The starting design is an antibody Fv modelled against ferredoxin.

Target sequence: MRVKFDRDTCVGMYQCVAEWDAFEKNLNDGKADLRGSEEEDEDVFVVEVPDGEEFDAKFAARVCPVDAIEVYDDDGEQVV

Starting design: VH: EVQLVQSGAEVKKPGASVKVSCEASGYTFTRSFINWVRQATGQGPEWMGWMYPKNGLTGYAQKFQGRVTLTGDTSISTAYMELSSLRSEDTAVYYCARRSNMRDDGLPPGGVLWGRGTLVTVSS VL: DIVMTQSPSILSASVGDRVTITCRASQTVDDRLAWYQQKPAEAPKLLIYKASNLQSGVPSRFSGSGSGTEFTLTISSLQPDDFGIYYCQQRYTVQKNFGQGTKVEIK

Predicted structure:
Amino acid sequence: MRVKFDRDTCVGMYQCVAEWDAFEKNLNDGKADLRGSEEEDEDVFVVEVPDGEEFDAKFAARVCPVDAIEVYDDDGEQVV
Amino acid sequence: EVQLVQSGAEVKKPGASVKVSCEASGYTFTRSFINWVRQATGQGPEWMGWMYPKNGLTGYAQKFQGRVTLTGDTSISTAYMELSSLRSEDTAVYYCARRSNMRDDGLPPGGVLWGRGTLVTVSS
Amino acid sequence: DIVMTQSPSILSASVGDRVTITCRASQTVDDRLAWYQQKPAEAPKLLIYKASNLQSGVPSRFSGSGSGTEFTLTISSLQPDDFGIYYCQQRYTVQKNFGQGTKVEIK
């Protein structure tokens, strides 16, 4: 399971931070950071979801008001 | 293909309001921010704010807070920028723009799609 | 707001010259720096993003470098189509501030 995070789209409402530990506040630019992620494109960050964290990752994506977070299953299909 | 088509030039008097439209086509309008940027003659571009069409959320540059209103109509894929209490220093070309996003919507990485601009002239 | 300061304001050059434009940010913007070219009566055109990445379709004579607070756009051999105004833009904060511009004109 993979999470994609569009950090440019992030507007710093931090609802994701409240739902999943992998998201952290960055007060320097007012956005969230995704711990352990790699930048695939400018401001697009990707991380593999650790076993047992799948529910939290999905819920973090669902609560984002600007749809900055997407979740993909192991087959590459978007599930959130 | 992917386009932002803006409304025509406008001439206004000080104290009036202006509303510039930006019609999107060729991508999913609801899933990309629209940014508004203005540029006065001989000056650099100046960011005014963003609007997310799906839910109408906005963020405004502090300079324009209270004077600018960004809206959208998803039924016609159109964004609007309204600037009130116009002054002569508001004379500029106003652009709508969107940046590429992770949804692979026809822009290369880092890419930006600009409208052609709308000249707004404020004269007494 | 992050203030973006470009130098020089005006640069006179001949076809074939190597041209260098600098951009300084008032605070770090990491590598979130873009360069644009603007022709009269046109919207800005993206040249470089993420400080050094050449945008698709932009000639390889354009290059960018720098990080943090100091950035450079280089045109290795100026062509007739390269005359115009160049802007840097920080993409670090939501304000996305632009520099004041550098006009590259024929000598």
């Amino acid at each position: 399971m993979r999470v994609k995070f569009d950090r440019d789209t992030c507007v710093g409402m931090y609802q994701c931070v409240a739902e999943w530990d992998a998201f952290e506040k960055n007060l320097n630019d007012g956005k969230a950071d995704l711990r352990g992620s790699e930048e695939e494109d400018e401001d697009v960050f990707v991380v593999e979801v650790p076993d047992g964290e799948e529910f939290d990752a999905k819920f973090a994506a669902r609560v984002c008001p600007v749809d900055a977070i997407e979740v993909y299953d192991d087959d590459g299909e978007q599930v959130v | 293909e992917v386009q932002l088509v803006q409304s025509g030039a406008e001439v206004k008097k000080p104290g009036a309001s202006v509303k510039v439209s930006c019609e999107a086509s060729g991508y999913t309008f609801t899933r990309s921010f629209i940014n508004w940027v203005r540029q006065a003659t001989g000056q650099g571009p100046e960011w005014m704010g963003w609007m997310y069409p799906k839910n109408g959320l906005t963020g405004y540059a502090q300079k324009f807070q209270g004077r600018v209103t960004l809206t959208g109509d998803t039924s016609i894929s159109t964004a609007y920028m309204e600037l009130s209490s116009l002054r002569s220093e508001d004379t500029a070309v106003y652009y709508c723009a969107r940046r590429s996003n992770m949804r692979d919507d026809g822009l290369p990485p880092g890419g930006v799609l600009w409208g052609r601009g709308t000249l707004v002239t404020v004269s007494s | 707001d992050i203030v973006m300061t470009q130098s020089p304001s005006i640069l006179s050059a001949s076809v074939g010259d190597r041209v260098t434009i600098t951009c300084r940010a008032s605070q770090t913007v990491d590598d979130r720096l873009a360069w644009y070219q603007q022709k009269p009566a046109e919207a800005p055109k993206l040249l470089i993003y993420k400080a050094s990445n050449l945008q698709s379709g932009v000639p390889s004579r354009f290059s960018g470098s720098g990080s943090g607070t100091e950035f450079t756009l280089t045109i290795s051999s100026l062509q007739p189509d390269d005359f115009g105004i160049y802007y840097c833009q920080q993409r670090y904060t939501v304000q996305k501030n632009f520099g004041q511009g550098t006009k590259v004109e024929i000598k």

Binder residues carry H: or L: for the heavy or light chain, while target residues have no prefix. Numbering is sequential along each chain. All structures and outcomes here are computed, and none has been checked by experiment.

The Fv sits on a largely acidic surface. H:Arg99, L:Arg32, L:Lys50, L:Arg91 and L:Lys96 form salt bridges to a patch comprising Asp8, Glu39, Glu42 and Asp43. CDR-H1 and CDR-H2 cover Thr9, Val11 and the loop from Pro65 to Asp67, while H:Met102 reaches across the neighbouring strands. This design is the first reference, and any variant that outperforms the reference replaces it.

## Variant 1

Q: What does H:Arg99Ser do in CDR-H3?

A: It is expected to reduce affinity sharply. The arginine lies against Asp8 and forms salt bridges with Asp8, Glu42 and Asp43. Serine has neither its reach nor its charge, which probably explains why no reliable pose emerges.

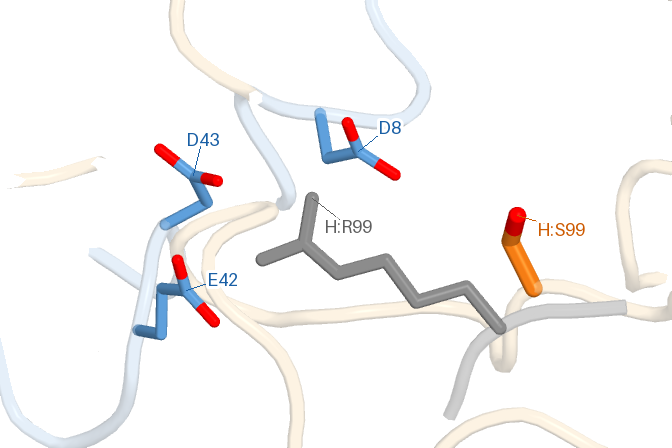
H:Arg99Ser overlaid on the reference pose near Asp8, Glu42 and Asp43, with the old side chain gray, the new one orange and target residues blue. These views use one predicted model apiece and draw its polar contacts as dashes; the description keeps to bonds found in a majority of the models.

## Variant 2

Q: How does L:Arg91Tyr fare in CDR-L3?

A: It falls far behind in the prediction. The arginine pairs with Glu42, whereas tyrosine could offer a hydrogen bond but no countercharge. The placement becomes uncertain, suggesting that this salt bridge matters.

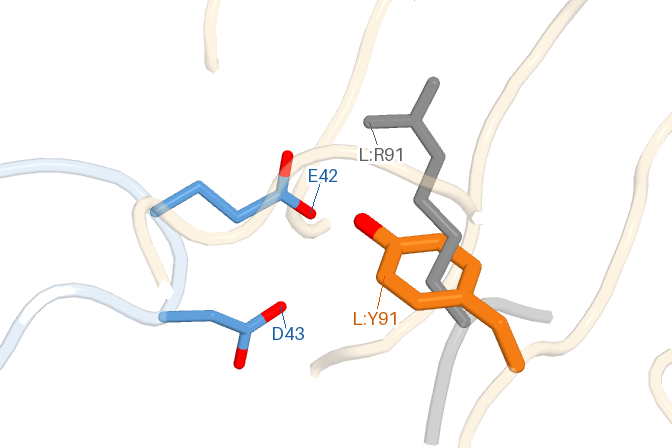
L:Arg91Tyr overlaid on the reference pose beside Glu42 and Asp43.

## Variant 3

Q: What follows from H:Tyr52Met + L:Arg32Tyr?

A: The pair underperforms in silico, with no dependable pose. In CDR-H2, the tyrosine rests on Val66 and Asp67, hydrogen bonding to the former's backbone and to the latter. In CDR-L1, the arginine bridges Glu39 and Asp43. Losing either the hydroxyl or the charge could be responsible.

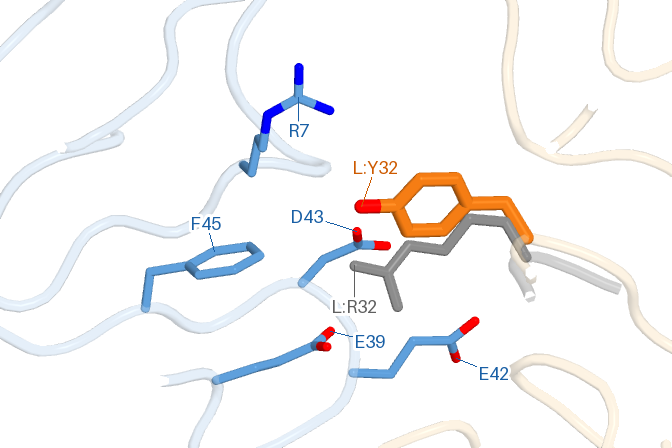
L:Arg32Tyr overlaid on the reference pose near Glu39, Glu42 and Asp43.

## Variant 4

Q: What about H:Phe33Tyr + H:Arg99Tyr?

A: This is expected to be a much weaker binder, and its pose is unresolved. One mutation adds a hydroxyl to the CDR-H1 ring touching Thr9, Val11 and Val66. The other removes the charge serving Asp8, Glu42 and Asp43. Given variant 1, that loss may suffice, so H:Phe33Tyr cannot be judged separately.

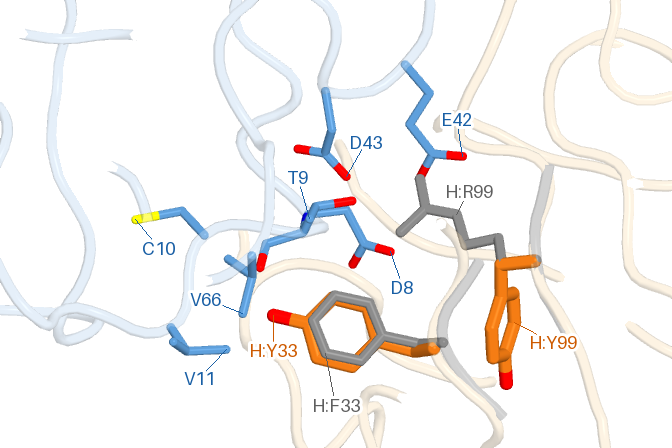
H:Phe33Tyr + H:Arg99Tyr overlaid on the reference pose near Asp8, Thr9, Val11, Glu42, Asp43 and Val66.

## Variant 5

Q: What is the effect of H:Arg31Gly in CDR-H1?

A: The prediction is essentially unchanged, and the reference stays. Neither residue keeps a lasting hold on the target, and the loss of H:Met102's contact with Ile69 appears to matter little. Unpaired charge seems dispensable here.

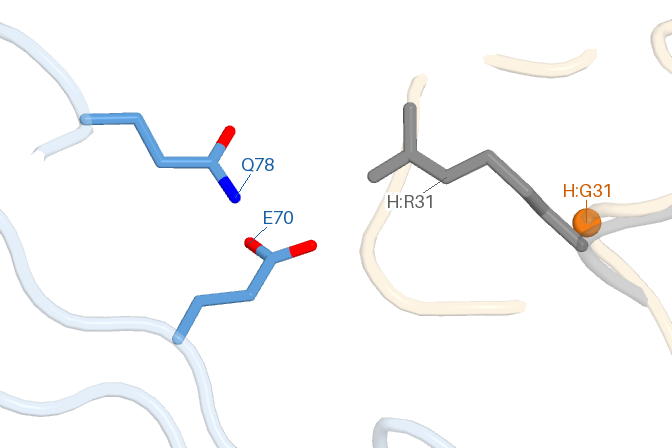
H:Arg31Gly with Glu70 and Gln78.

## Variant 6

Q: How does H:Gly110Leu in CDR-H3 compare?

A: It is expected to hurt. The glycine only grazes Glu42, and the leucine variant has no trustworthy pose. A side chain may crowd this spot, or the loop may need glycine's backbone freedom.

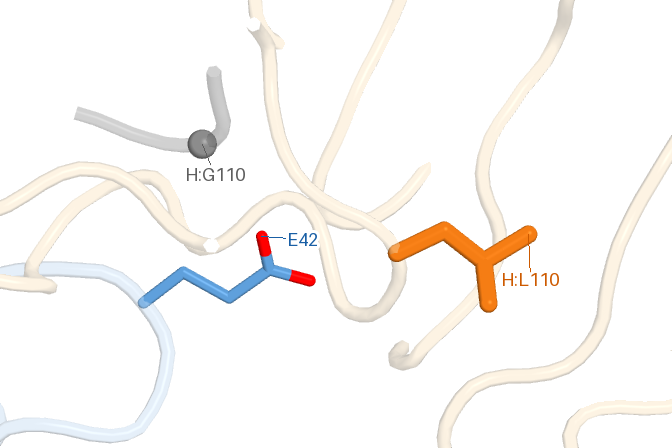
H:Gly110Leu overlaid on the reference pose beside Glu42.

## Variant 7

Q: What happens with H:Phe33Leu?

A: It outperforms the reference by a wide margin in silico and takes its place. Leucine keeps Thr9 and Val66 but gives up Val11. H:Trp50 now reaches Val66, H:Arg99 hydrogen bonds to the Glu42 backbone, and H:Asn101 bonds to Asp6. H:Met102 loses Ala68 and Ile69, and H:Arg103 loses its bond to the Asp67 backbone. The smaller hydrophobic side chain plausibly lets its neighbours settle more snugly.

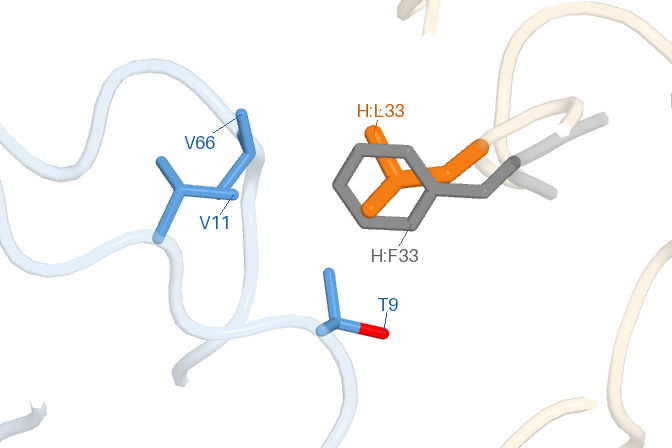
H:Phe33Leu with Thr9, Val11 and Val66.

## Variant 8

Q: What does H:Gly110Pro do?

A: It underperforms badly in silico, and no convincing pose is found. Proline restricts the backbone where glycine just brushes Glu42. Together with the leucine result, this suggests a need for flexibility or free space.

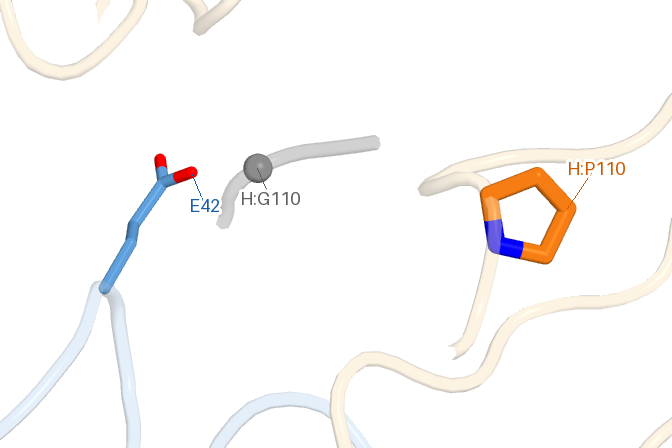
H:Gly110Pro overlaid on the reference pose beside Glu42.

## Variant 9

Q: How does H:Tyr52Val turn out?

A: A much weaker binder is expected. Tyrosine spans Pro65, Val66 and Asp67 and hydrogen bonds to Asp67, while valine reaches only Val66. H:Leu33 and H:Trp50 also lose Val66, and H:Leu57 loses Pro65, despite new packing by H:Lys54 on Asp67 and H:Pro109 on Asp41. The ring apparently organises this whole patch.

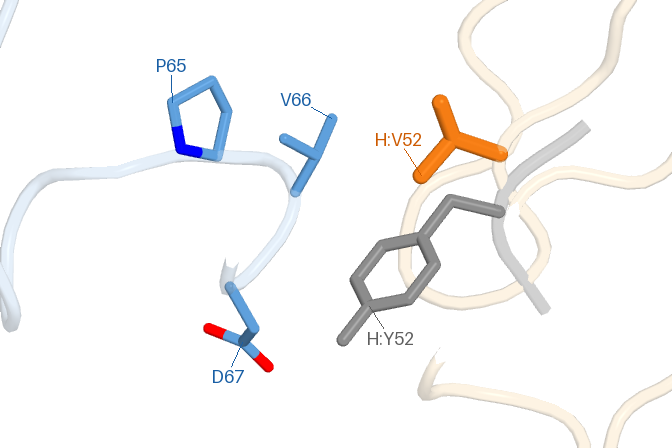
H:Tyr52Val with Pro65, Val66 and Asp67.

## Variant 10

Q: What comes of H:Leu33Trp + L:Val94Phe?

A: The combination comes out far behind in the prediction, without a settled pose. Leucine fits against Thr9 and Val66, and the CDR-L3 valine skims Cys10, Val11 and Lys31. Both mutations add bulk, so crowding is plausible, but neither is isolated.

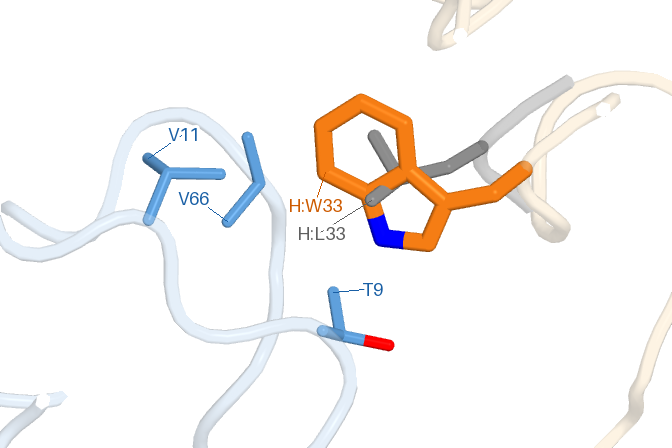
H:Leu33Trp overlaid on the reference pose near Thr9, Val11 and Val66.

## Variant 11

Q: What does H:Asn101Lys do in CDR-H3?

A: It is expected to enhance affinity and becomes the reference. The contacts do not readily explain this: asparagine hydrogen bonds to Asp6 and Thr9, which lysine hardly reaches. H:Met102 also loses Asp6 and Glu70, though H:Pro109 gains Asp41 and L:Lys50 settles against Glu39. Extra positive charge near an acidic surface may be the benefit.

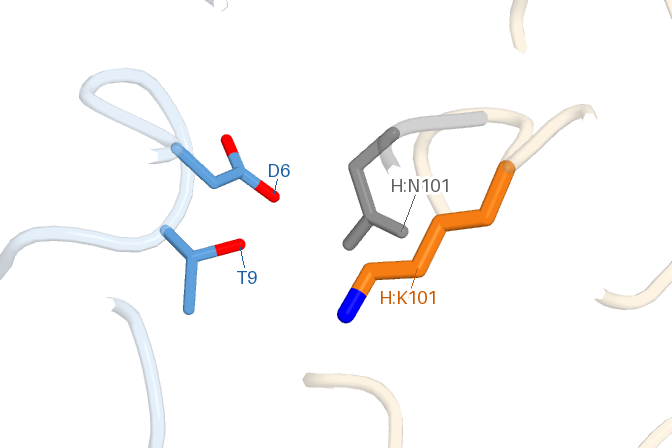
H:Asn101Lys with Asp6 and Thr9.

## Variant 12

Q: How does H:Met102Phe fare in the same loop?

A: It comes out ahead in the prediction and is carried forward. Methionine has no stable contact in the reference, whereas phenylalanine lies across Lys4, Phe5, Asp6, Val44 and Glu70, with a backbone hydrogen bond to Asp6. A rigid, flat ring seems to suit these strands.

H:Lys101 now bonds to the Val66 and Asp67 backbone, and H:Arg31 pairs with Glu70 in place of H:Arg103. The packing gained in variant 11 disappears.

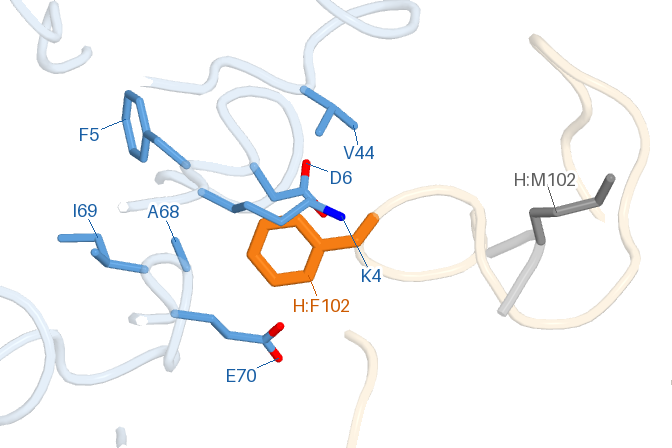
H:Met102Phe, with the old binder overlaid on the new pose, near Lys4, Phe5, Asp6, Val44 and Glu70.

## Variant 13

Q: What follows from H:Asn55Ser in CDR-H2?

A: It is expected to reduce affinity. Asparagine hydrogen bonds to the Pro65 backbone, and serine seems too short to do so. The bonds from H:Lys101 to Val66 and H:Phe102 to Asp6 also vanish, suggesting that the loosening spreads.

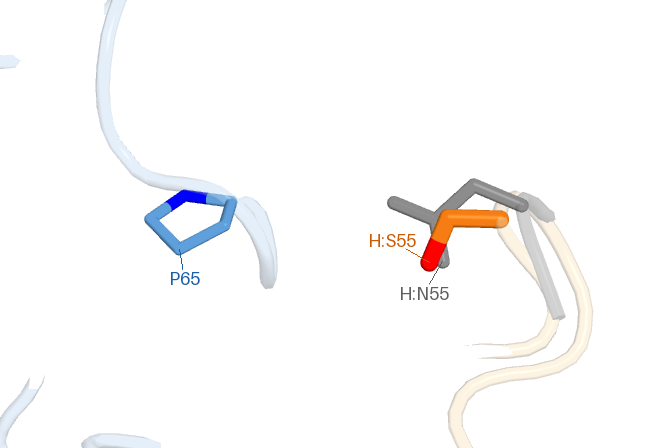
H:Asn55Ser beside Pro65.

## Variant 14

Q: What about H:Arg103Tyr + L:Tyr92Arg?

A: The pair is expected to be a stronger binder and becomes the reference. In CDR-H3, tyrosine preserves the arginine's contact with Asp41 and its bond to the Glu42 backbone, and adds Val44. In CDR-L3, arginine gives up Asn28 but adds a salt bridge to the packing on Asp29. H:Lys101 gains Asp6 and H:Pro109 regains Asp41, although L:Asp31 approaches the like-charged Glu39. Either mutation could supply the gain.

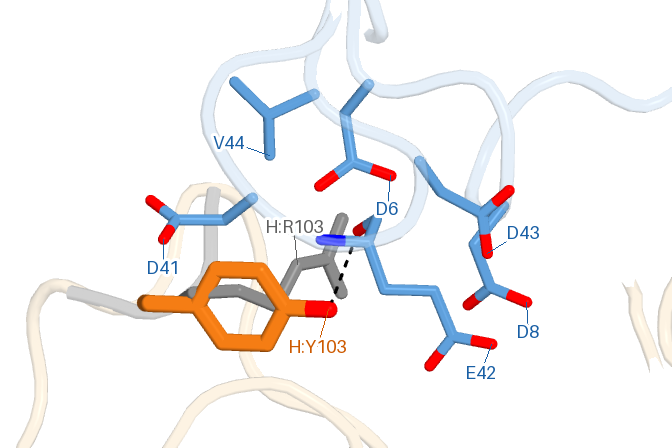
H:Arg103Tyr near Asp41, Glu42 and Val44.

## Variant 15

Q: How does H:Tyr52Trp compare?

A: It underperforms in silico. Tryptophan still covers Val66 and Asp67 but trades the Asp67 hydrogen bond for one to the Pro65 backbone. As with valine, H:Leu33 and H:Trp50 lose Val66. Tyrosine's particular shape and hydroxyl appear to matter more than size.

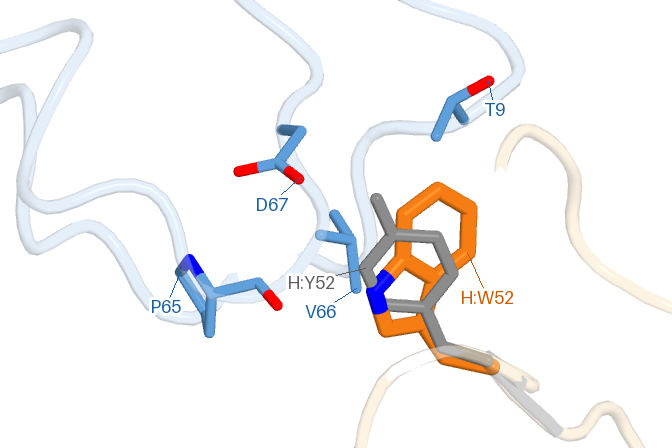
H:Tyr52Trp with Thr9, Pro65, Val66 and Asp67.

## Variant 16

Q: What is the effect of L:Thr93Asp in CDR-L3?

A: It comes out level in the prediction and is not kept. Both residues rest against Asp29. L:Lys50 gains packing on Glu39 and Glu42, and L:Lys96 no longer sits near the like-charged Lys31, perhaps offsetting the cost of putting one acid beside another.

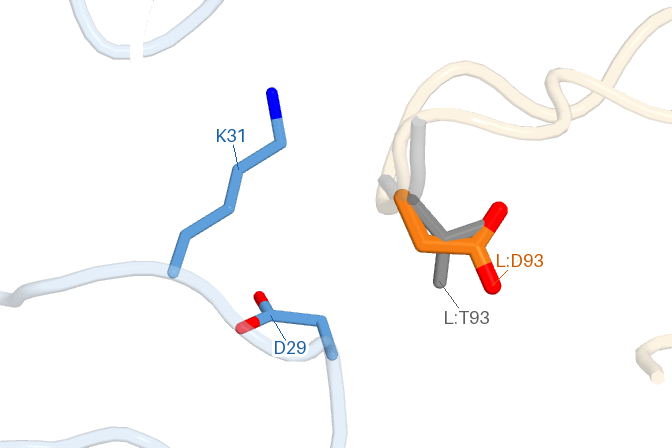
L:Thr93Asp with Asp29 and Lys31.

## What this target wants

The best design is variant 14, carrying H:Phe33Leu + H:Asn101Lys + H:Met102Phe + H:Arg103Tyr + L:Tyr92Arg. It has a confidently predicted interface and far outperforms the start in silico.

Final design: VH: EVQLVQSGAEVKKPGASVKVSCEASGYTFTRSLINWVRQATGQGPEWMGWMYPKNGLTGYAQKFQGRVTLTGDTSISTAYMELSSLRSEDTAVYYCARRSKFYDDGLPPGGVLWGRGTLVTVSS VL: DIVMTQSPSILSASVGDRVTITCRASQTVDDRLAWYQQKPAEAPKLLIYKASNLQSGVPSRFSGSGSGTEFTLTISSLQPDDFGIYYCQQRRTVQKNFGQGTKVEIK

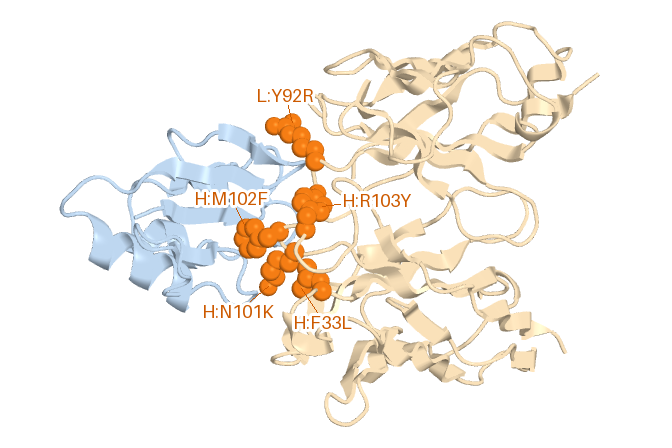
The final complex, with the target pale blue, the binder pale orange and side chains that differ from the start as orange spheres.

The predictions favor positive charge facing Asp8, Glu39, Glu42 and Asp43. The evidence is clearest for H:Arg99 and L:Arg91, with L:Arg32 tested only in a pair. They also favor lysine at H:101 and a flat aromatic ring at H:102, over the strands around Asp6 and Val44. H:Tyr103 and L:Arg92 are supported as a combination.

Around Pro65, Val66 and Asp67, the predictions reward a precise fit: a medium-sized hydrophobic leucine at H:33, tyrosine at H:52 and asparagine at H:55. H:93's light-chain counterpart, L:93, tolerates aspartate without benefit. The changes to avoid are neutralising the central arginines, resizing H:Tyr52, shortening H:Asn55, replacing H:Gly110, and adding bulk at H:33 and L:94 together.